The target is a FIST domain-containing protein from the fungal family Mycenaceae, possibly just one domain of it. The binding site combines two helical patches, a loop with hydrophobic residues and an acidic loop. The binder is a 125-residue nanobody, numbered sequentially along its chain rather than by an antibody scheme. All structures and effects on binding here are computed predictions, not measurements.

Target sequence: MNQAFRQAASATVQRLQSKSQIATFLPQRLLLIGQGVAEPSDQVAADLESLAASAQSAATSLLCSSILAGHTSESDDFGDAAIWLGQGAFGKGQEQAVLKSLGLEGGQISSVELSPQTHIPKTVNASSTTPELQSLSAKLAELQDLYCFSLQSDSSDVIYSLVGRSKNGWEGLVGIGTWSDD

Starting nanobody: QVQLQESGGGLVQPGGSLRLSCAASGLTSDNYVMGWFRQAPGKEREFVAMILLSGGVTDYADSVKGRFTISRDNGKNTVYLQMDSLKPEDTAVYYCAAVLLQPGRLRRPSRWDSWGQGTQVTVSS

A model of the two together, with the target as the first chain:
Amino acid sequence: MNQAFRQAASATVQRLQSKSQIATFLPQRLLLIGQGVAEPSDQVAADLESLAASAQSAATSLLCSSILAGHTSESDDFGDAAIWLGQGAFGKGQEQAVLKSLGLEGGQISSVELSPQTHIPKTVNASSTTPELQSLSAKLAELQDLYCFSLQSDSSDVIYSLVGRSKNGWEGLVGIGTWSDD
Amino acid sequence: QVQLQESGGGLVQPGGSLRLSCAASGLTSDNYVMGWFRQAPGKEREFVAMILLSGGVTDYADSVKGRFTISRDNGKNTVYLQMDSLKPEDTAVYYCAAVLLQPGRLRRPSRWDSWGQGTQVTVSS
């Protein structure tokens, strides 16, 4: 299971790297670290790995590859990775700063609505709940100022970022949705 | 090991309905996904619908959403595809498939381990 999660997160990061220079990726932790950001402590990195694994478990239980892209994506290869943005101003309204930290620029930014009950992006069909979704929802509920947005690139890909603040800094998830994965 | 047997295909007029069934044997847990694919002459096999047997989570191709319904029996070894408002474009051989739950949306035929022999559905006047 953890190997499959590492492969799915690596596929997402590799797809992003084909488009632009991207932040440092730690595949064993399922973690992207923002450009110029100090690595988090071992405990914070472990918590972020748990968040990314929980996101991928939830997506699997709901028959999708990314909980961020949800059922809007046709892909079954791209799984979510955690992001560490550290200190700074990354709250709602600072989407360009988040993208710049991740080495992602250009394209149209759009807000993605989160369910007020679960904190899950509404890209996910809402007809069912699973223990894995409930576990992810509980983790997301611990983050302050949680928001989600998408970046439409020049390709058929849509890049999703979910961002929130813990006591240690800004963190979240990144994922990618595609219309074709031939 | 897993064996799948489809039934319920046939000839129907546009706007009509059919119900396909797929009986499975050899399932080693309830953590299987079962689903339906279809293949029209000269076209690639395409995803139609799937259901996770343990929790009943479903997914549908956009072309059939609102018209087709996948379901399972209480024993979780038979799945059904209720096809309503059928169109000539739905004419195809319909295949049942099964796979252990794994990451991804599982819409690609290459992700599936077990296949039935197929049942013909023809929608024509």
């Amino acid at each position: 299971m953890n190997q499959a999660f590492r492969q799915a997160a690596s596929a997402t990061v590799q797809r992003l790297q084909s488009k632009s220079q991207i932040a440092t990726f730690l595949p064993q932790r399922l973690l992207l670290i923002g450009q110029g950001v100090a690595e988090p402590s071992d405990q914070v990195a472990a918590d972020l790995e748990s968040l990314a694994a929980s996101a991928q478990s939830a997506a699997t239980s709901l028959l999708c590859s990314s909980i961020l892209a949800g059922h809007t994506s046709e892909s079954d290869d791209f799984g979510d990775a955690a992001i560490w943005l550290g200190q700074g101003a990354f709250g709602k309204g600072q989407e360009q700063a988040v993208l710049k930290s991740l080495g992602l620029e250009g394209g149209q930014i759009s807000s993605v609505e989160l369910s007020p009950q679960t904190h899950i992006p509404k890209t996910v069909n809402a007809s069912s709940t699973t223990p894995e979704l409930q576990s992810l929802s509980a983790k997301l509920a611990e983050l302050q100022d949680l928001y989600c947005f998408s970046l439409q690139s020049d390709s058929s890909d849509v890049i999703y970022s979910l961002v929130g603040r813990s006591k240690n800094g800004w963190e979240g998830l990144v994922g990618i949705g595609t219309w074709s994965d031939d | 090991q897993v064996q799948l047997q489809e039934s319920g295909g046939g000839l129907v007029q546009p706007g009509g309905s059919l119900r396909l069934s797929c009986a499975a044997s050899g399932l080693t847990s309830d953590n299987y996904v079962m689903g339906w694919f279809r293949q029209a002459p000269g076209k690639e096999r395409e995803f139609v619908a799937m259901i996770l047997l343990s929790g009943g989570v479903t997914d549908y191709a956009d072309s059939v959403k609102g018209r087709f319904t996948i379901s399972r029996d209480n024993g979780k070894n038979t799945v059904y595809l209720q096809m309503d408002s059928l169109k000539p474009e739905d004419t195809a051989v319909y295949y049942c498939a099964a796979v252990l739950l794994q990451p991804g949306r599982l819409r690609r035929p290459s992700r599936w381990d077990s296949w039935g022999q197929g049942t013909q559905v023809t929608v024509s006047s």

In the starting model, binder Val33 (CDR1), Met50 and Val57 (CDR2) gather around target Leu63. In CDR3, Leu101 rests on target Thr60, Pro103 on the helix bearing Ala4 and Phe5, and three arginines meet the stretch from His71 to Asp77. Mutations always refer to the binder, and each mutant is compared with the parent sequence, the best design so far.

## Positions 50, 108 and 111

Problem: What follows from Met50 to Gln, Arg108 to Lys and Arg111 to Phe together?

Solution: The mutant is expected to be a weaker binder. Gln50 still touches target Leu63, but both salt bridges to target Asp76 disappear, and binder Asp62 comes near the like-charged target Glu74. Poorer charge pairing is a plausible cause, though no mutation is isolated.

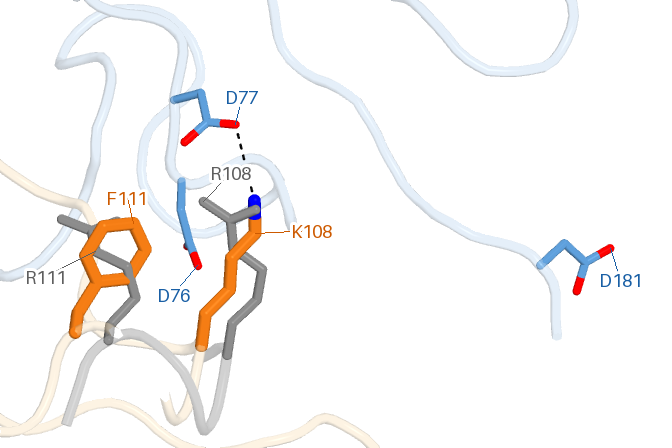
Arg108 to Lys and Arg111 to Phe near target Asp76 and Asp77, with old side chains gray, new ones orange and target residues blue. In every panel, a dashed line is a polar contact in that particular model; the text goes by what most predictions agree on, which may be fewer bonds.

## Positions 104, 108 and 111

Problem: How do Gly104 to Thr, Arg108 to Asn and Arg111 to Lys fare in CDR3?

Solution: The combination is predicted to be deleterious. Thr104 adds hydrogen bonds to target Asp76 and Asp77, but Asn108 loses steady contact, and Lys111 pairs only with Asp77. The new bonds may not repay the lost salt bridges to Asp76.

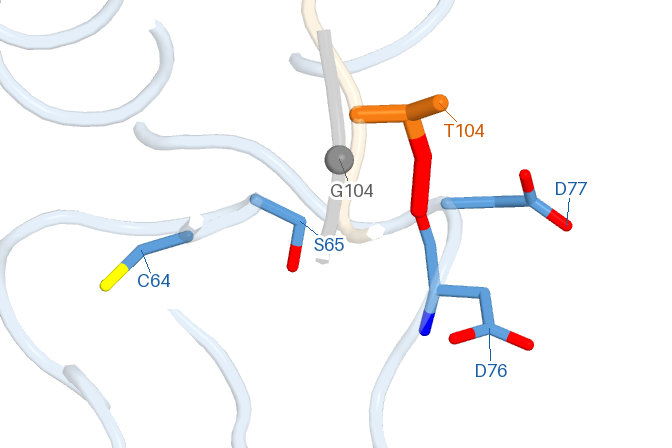
Gly104 to Thr beside target Cys64, Ser65, Asp76 and Asp77.

## Position 102

Problem: What does Gln102 to Pro do in CDR3?

Solution: It is predicted to be strongly deleterious. Gln102 only grazes target Thr60, yet the mutant cannot be placed reliably on the target. Proline restricts the backbone and removes its amide hydrogen, which may disturb the loop.

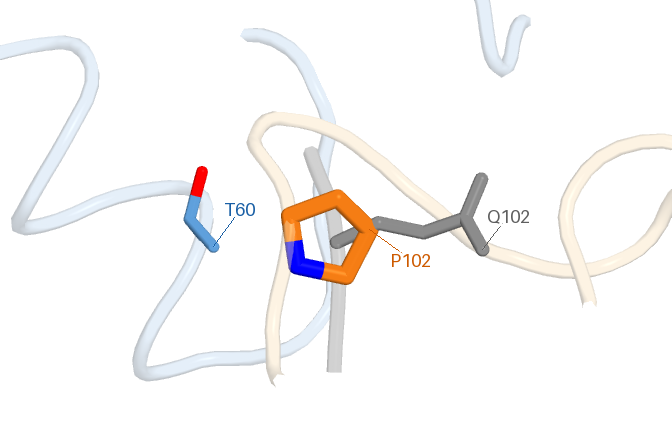
Gln102 to Pro near target Thr60.

## Position 104

Problem: How does Gly104 to Glu fare alone?

Solution: A weaker binder is expected. Where glycine brushed the target, Glu104 packs against Asp76, and binder Arg105 gains contacts there too. Bringing a negative charge to an acidic loop probably outweighs these gains.

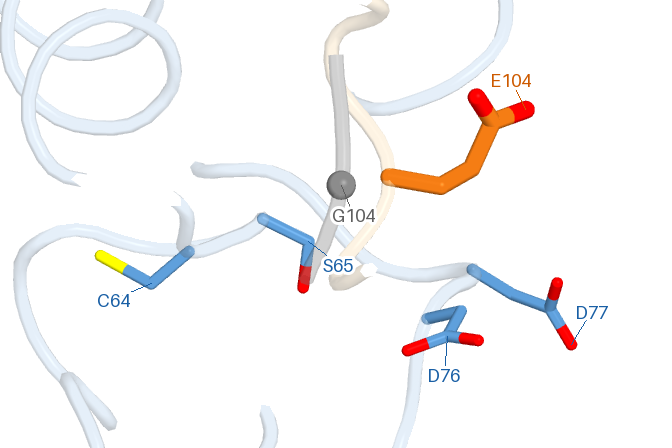
Gly104 to Glu beside target Cys64, Ser65, Asp76 and Asp77.

## Position 59

Problem: What comes of Asp59 to Trp in CDR2?

Solution: This mutant is expected to bind far more weakly. Asp59 lies at the fringe of target Leu63 and His71, and with tryptophan no dependable complex emerges. The large ring may not fit there.

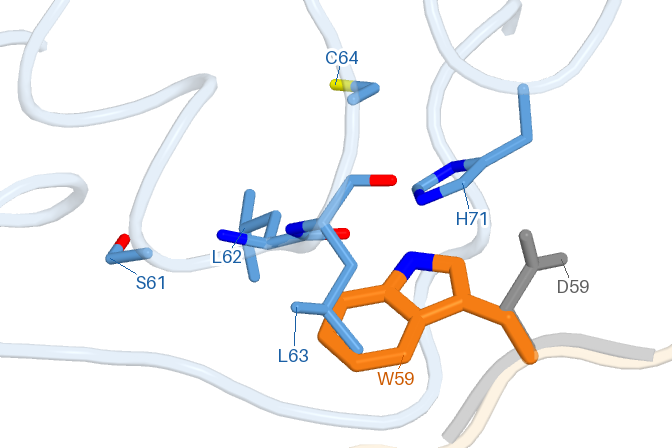
Asp59 to Trp, overlaid on the parent's pose, near target Leu62, Leu63 and His71.

## Position 33

Problem: What is the effect of Val33 to Thr in CDR1?

Solution: The prediction is strongly deleterious. Val33 packs against target Leu63, whereas the mutant's placement is uncertain. Threonine has nearly valine's shape but swaps a methyl for a hydroxyl, suggesting that this contact needs to be nonpolar.

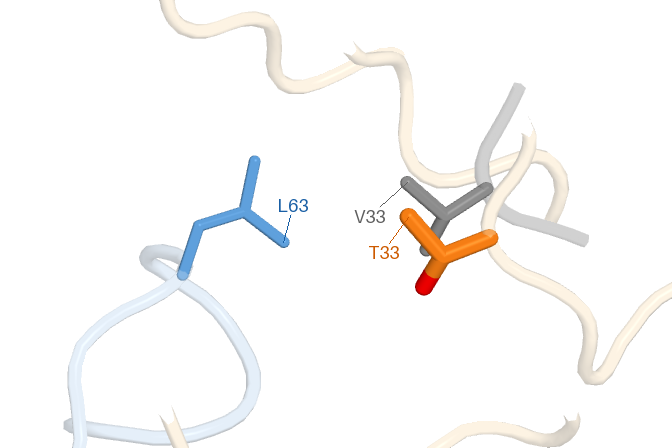
Val33 to Thr beside target Leu63.

## Position 101

Problem: How does CDR3 respond to Leu101 to Tyr?

Solution: A much weaker binder is expected. Leucine sits against target Thr60, while tyrosine leaves the model without a convincing arrangement. Its longer, rigid side chain may suit that space poorly.

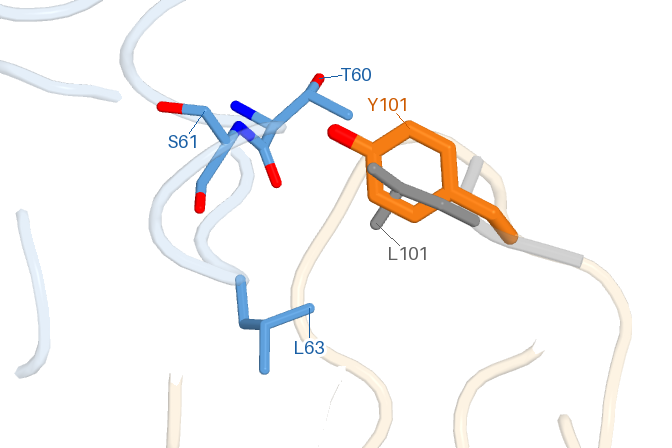
Leu101 to Tyr near target Thr60, Ser61 and Leu63.

## Position 101 again

Problem: And what of Leu101 to Pro?

Solution: This too is predicted to be strongly deleterious, with no reliable docking. Proline lacks leucine's reach toward target Thr60 and constrains the backbone. With both a larger and a smaller residue faring badly, leucine's particular shape seems to matter.

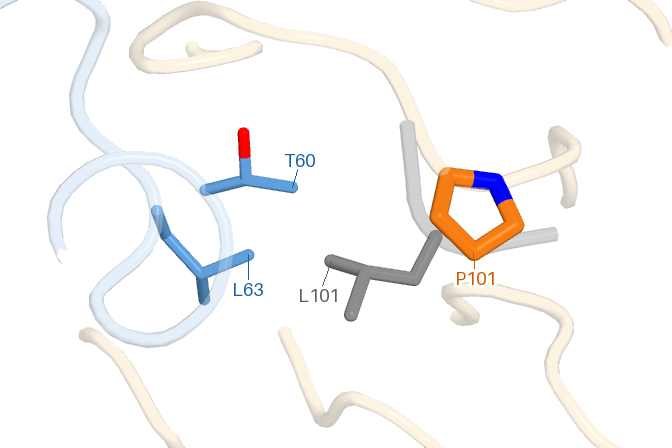
Leu101 to Pro near target Thr60 and Leu63.

## Position 105

Problem: What happens with Arg105 to Lys in CDR3?

Solution: The mutation is predicted to be deleterious. Arginine hydrogen-bonds to the backbone of target His71 and Ser73. Lysine packs against several neighbours but keeps only the Ser73 bond, so equal charge apparently does not make the two interchangeable.

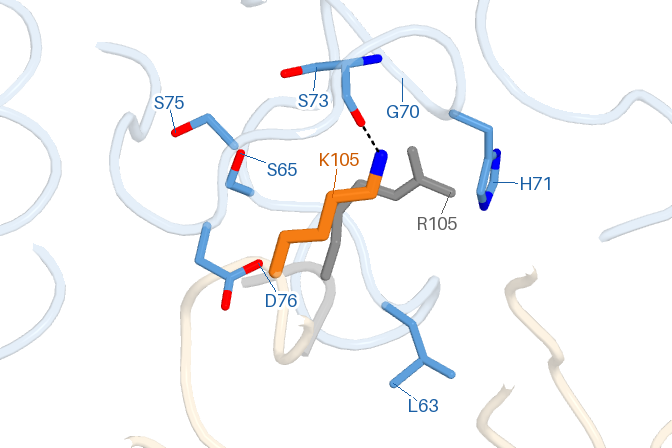
Arg105 to Lys among target Ser65, His71, Ser73, Ser75 and Asp76.

## Position 105 again

Problem: How does Arg105 to Tyr compare?

Solution: It is predicted to be beneficial, and Tyr105 enters the parent sequence. The residue leaves target Cys64 and His71 to lie along Glu74, Ser75 and Asp76, while its backbone bonds to Asp77. This new fit may compensate for binder Arg111 losing its salt bridge to Asp76. Positive charge at 105 appears dispensable.

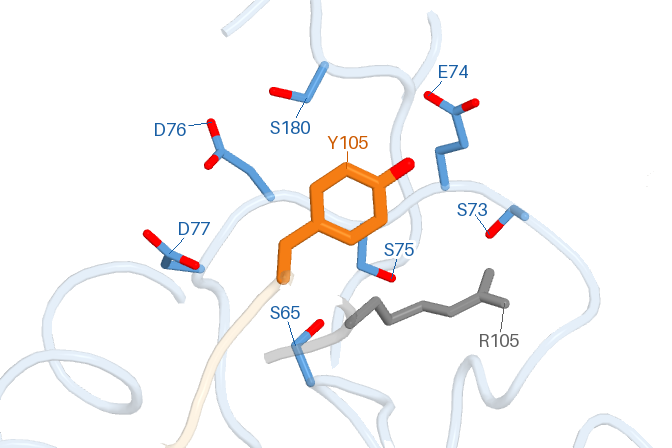
Arg105 to Tyr beside target Glu74, Ser75, Asp76 and Asp77.

## Positions 52, 104 and 111

Problem: What results from Leu52 to Phe, Gly104 to Ala and Arg111 to Leu?

Solution: The mutant is expected to be a far weaker binder, and its position on the target is unresolved. It enlarges two residues that made only glancing contact and removes the charge that paired with target Asp77. Crowding or the lost salt bridge could be responsible.

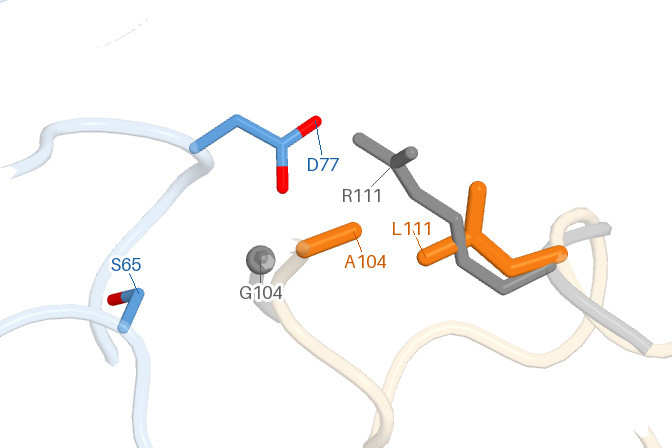
Gly104 to Ala and Arg111 to Leu, overlaid on the parent's pose, near target Ser65 and Asp77.

## Position 108

Problem: What does Arg108 to Tyr bring to CDR3?

Solution: A strongly deleterious effect is predicted, with no trustworthy complex. Arg108 forms salt bridges with target Asp76 and Asp77, which a neutral ring cannot replace. This single mutation suggests that arginine here helps hold the acidic loop.

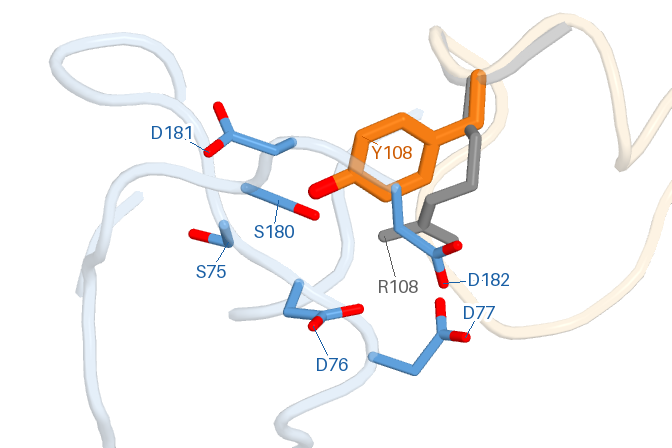
Arg108 to Tyr, overlaid on the parent's pose, near target Ser75, Asp76 and Asp77.

## Positions 33, 102 and 105

Problem: How do Val33 to Arg, Gln102 to Arg and Tyr105 to Phe combine?

Solution: Much weaker binding is expected, and the model settles on no clear pose. Putting a charge at 33, where valine met target Leu63, is suspect given the threonine result, but the other two mutations may contribute.

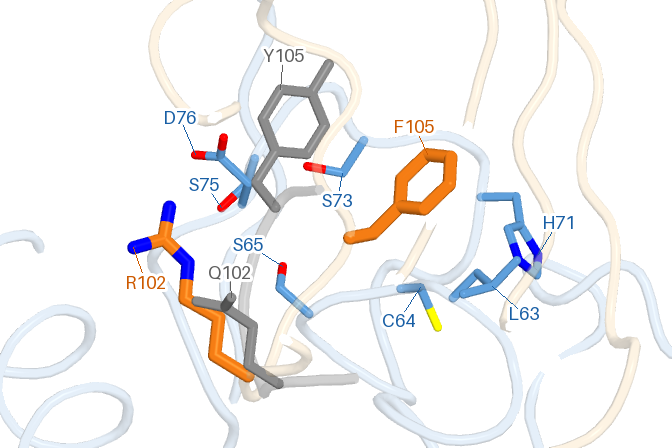
Tyr105 to Phe and Gln102 to Arg near target Leu63, Cys64, His71 and Asp76.

## Positions 58, 59 and 105

Problem: What about Thr58 to Glu, Asp59 to Gly and Tyr105 to Phe?

Solution: Together they are predicted to be deleterious. Phe105 keeps tyrosine's packing but loses the backbone bond to target Asp77. Glu58 remains marginal to target Leu63, and Gly59 loses aspartate's faint contacts. The cost cannot be assigned to one change.

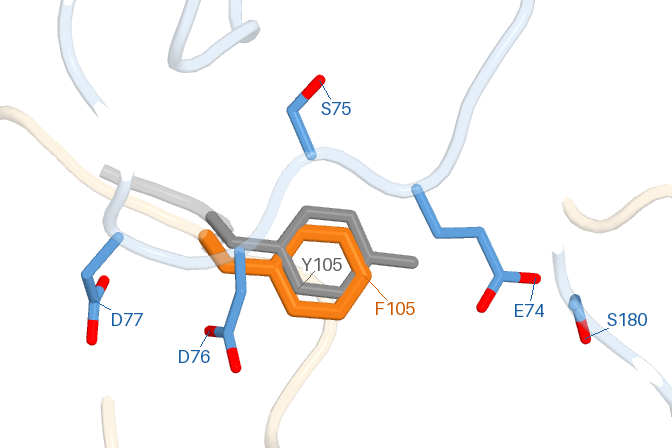
Tyr105 to Phe beside target Glu74, Ser75, Asp76 and Asp77.

## Positions 51, 52 and 105

Problem: Where do Ile51 to Met, Leu52 to Ser and Tyr105 to Gly lead?

Solution: The mutant is expected to be a stronger binder, and all three mutations join the parent sequence. Ser52 packs on target Leu63, which leucine only skimmed, and Met51 comes just within its reach. Gly105 trades ring packing for a backbone-to-backbone bond with target Asp76, against which Arg108 now also packs. Smaller side chains may let the loops settle closer, though the mutations are not separated here.

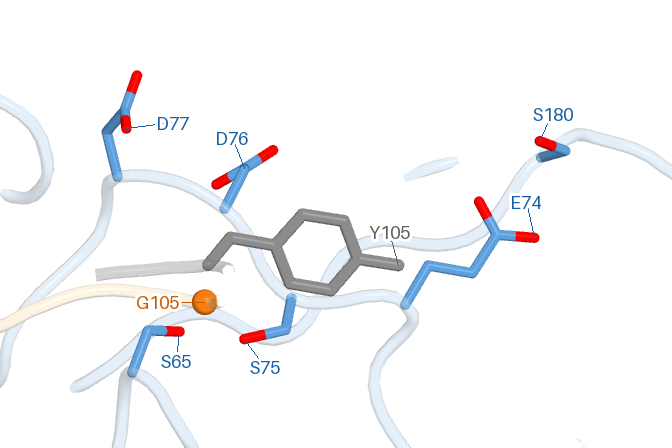
Tyr105 to Gly near target Glu74, Ser75, Asp76 and Asp77.

## Position 105 revisited

Problem: What does Gly105 to Arg do in this background?

Solution: It is predicted to be neutral, so glycine stays. Arginine bonds to the backbone of target Leu63, His71 and Ser73, and Arg111 regains its Asp76 salt bridge, but Pro103 loses contact with target Ala4. More contacts need not mean a better design. Since the original arginine does about as well as glycine, the preceding gain probably owes much to Met51, Ser52 or both.

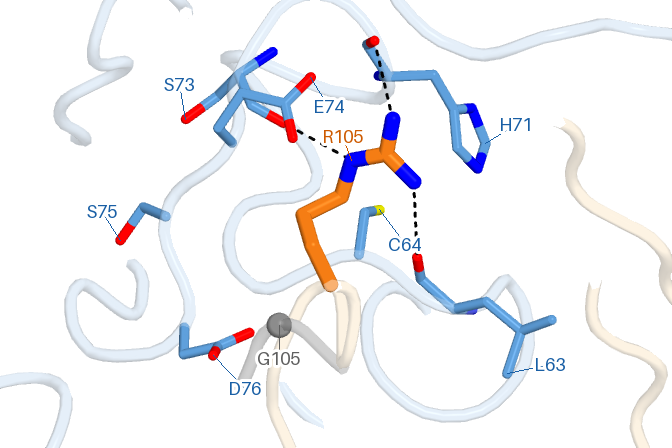
Gly105 to Arg among target Leu63, Cys64, His71, Ser73 and Asp76.

## Position 103

Problem: How does Pro103 to Tyr play out in CDR3?

Solution: The mutation is predicted to be beneficial and is kept. Tyrosine retains proline's contacts with target Ala4 and Phe5, extends to Ala8 and Ser65, and hydrogen-bonds to the Asp76 backbone. Gly105 loses its bond, but Gly104 gains backbone bonds to target Thr60 and Cys64, and Leu101 reaches Leu63. The ring seems to link the helix to the acidic loop.

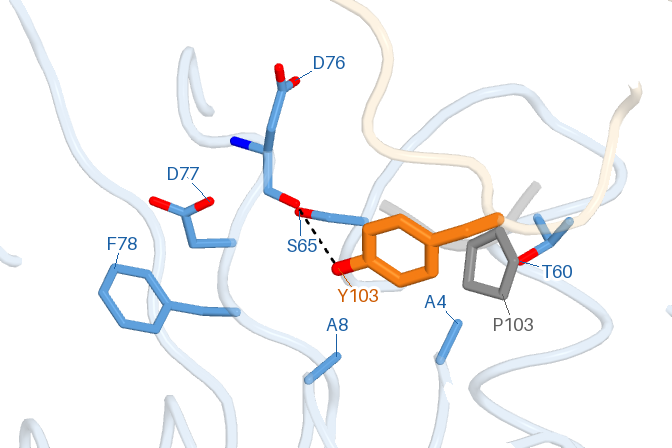
Pro103 to Tyr among target Ala4, Ala8, Ser65 and Asp76.

## What the target wants

The best design carries Met51, Ser52, Tyr103 and Gly105. It is expected to be a much stronger binder than the start, and its interface is modelled with confidence.

Final nanobody: QVQLQESGGGLVQPGGSLRLSCAASGLTSDNYVMGWFRQAPGKEREFVAMMSLSGGVTDYADSVKGRFTISRDNGKNTVYLQMDSLKPEDTAVYYCAAVLLQYGGLRRPSRWDSWGQGTQVTVSS

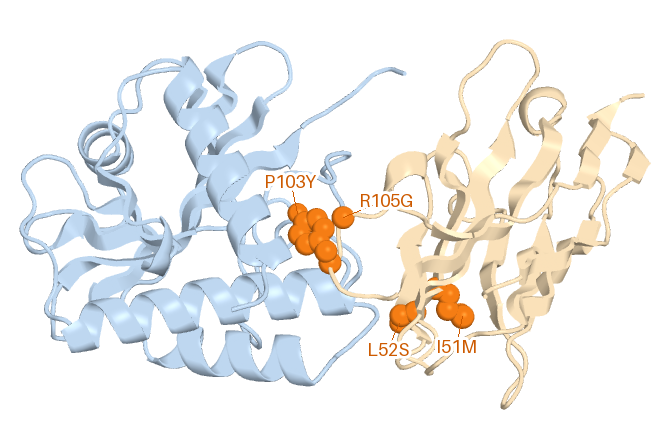
The final complex, with the target pale blue, the binder pale orange and side chains that differ from the start as orange spheres.

The predictions favor a largely nonpolar cradle for target Leu63, made of binder Val33, Met50, Val57 and Leu101, with a small Ser52 alongside. They favor tyrosine at 103, reaching from the Ala4 helix to Asp76, and glycine at 104, whose backbone meets Thr60 and Cys64. For the acidic loop they favor arginines at 108 and 111, supported by backbone bonds from binder Leu106 and Arg107 to target Asp76. Position 105 is more permissive, accepting glycine, arginine or tyrosine, though lysine fares worse.

They disfavor polarity at 33, tryptophan at 59, tyrosine or proline at 101, proline at 102, negative charge at 104 and replacing the arginines that face Asp76 and Asp77.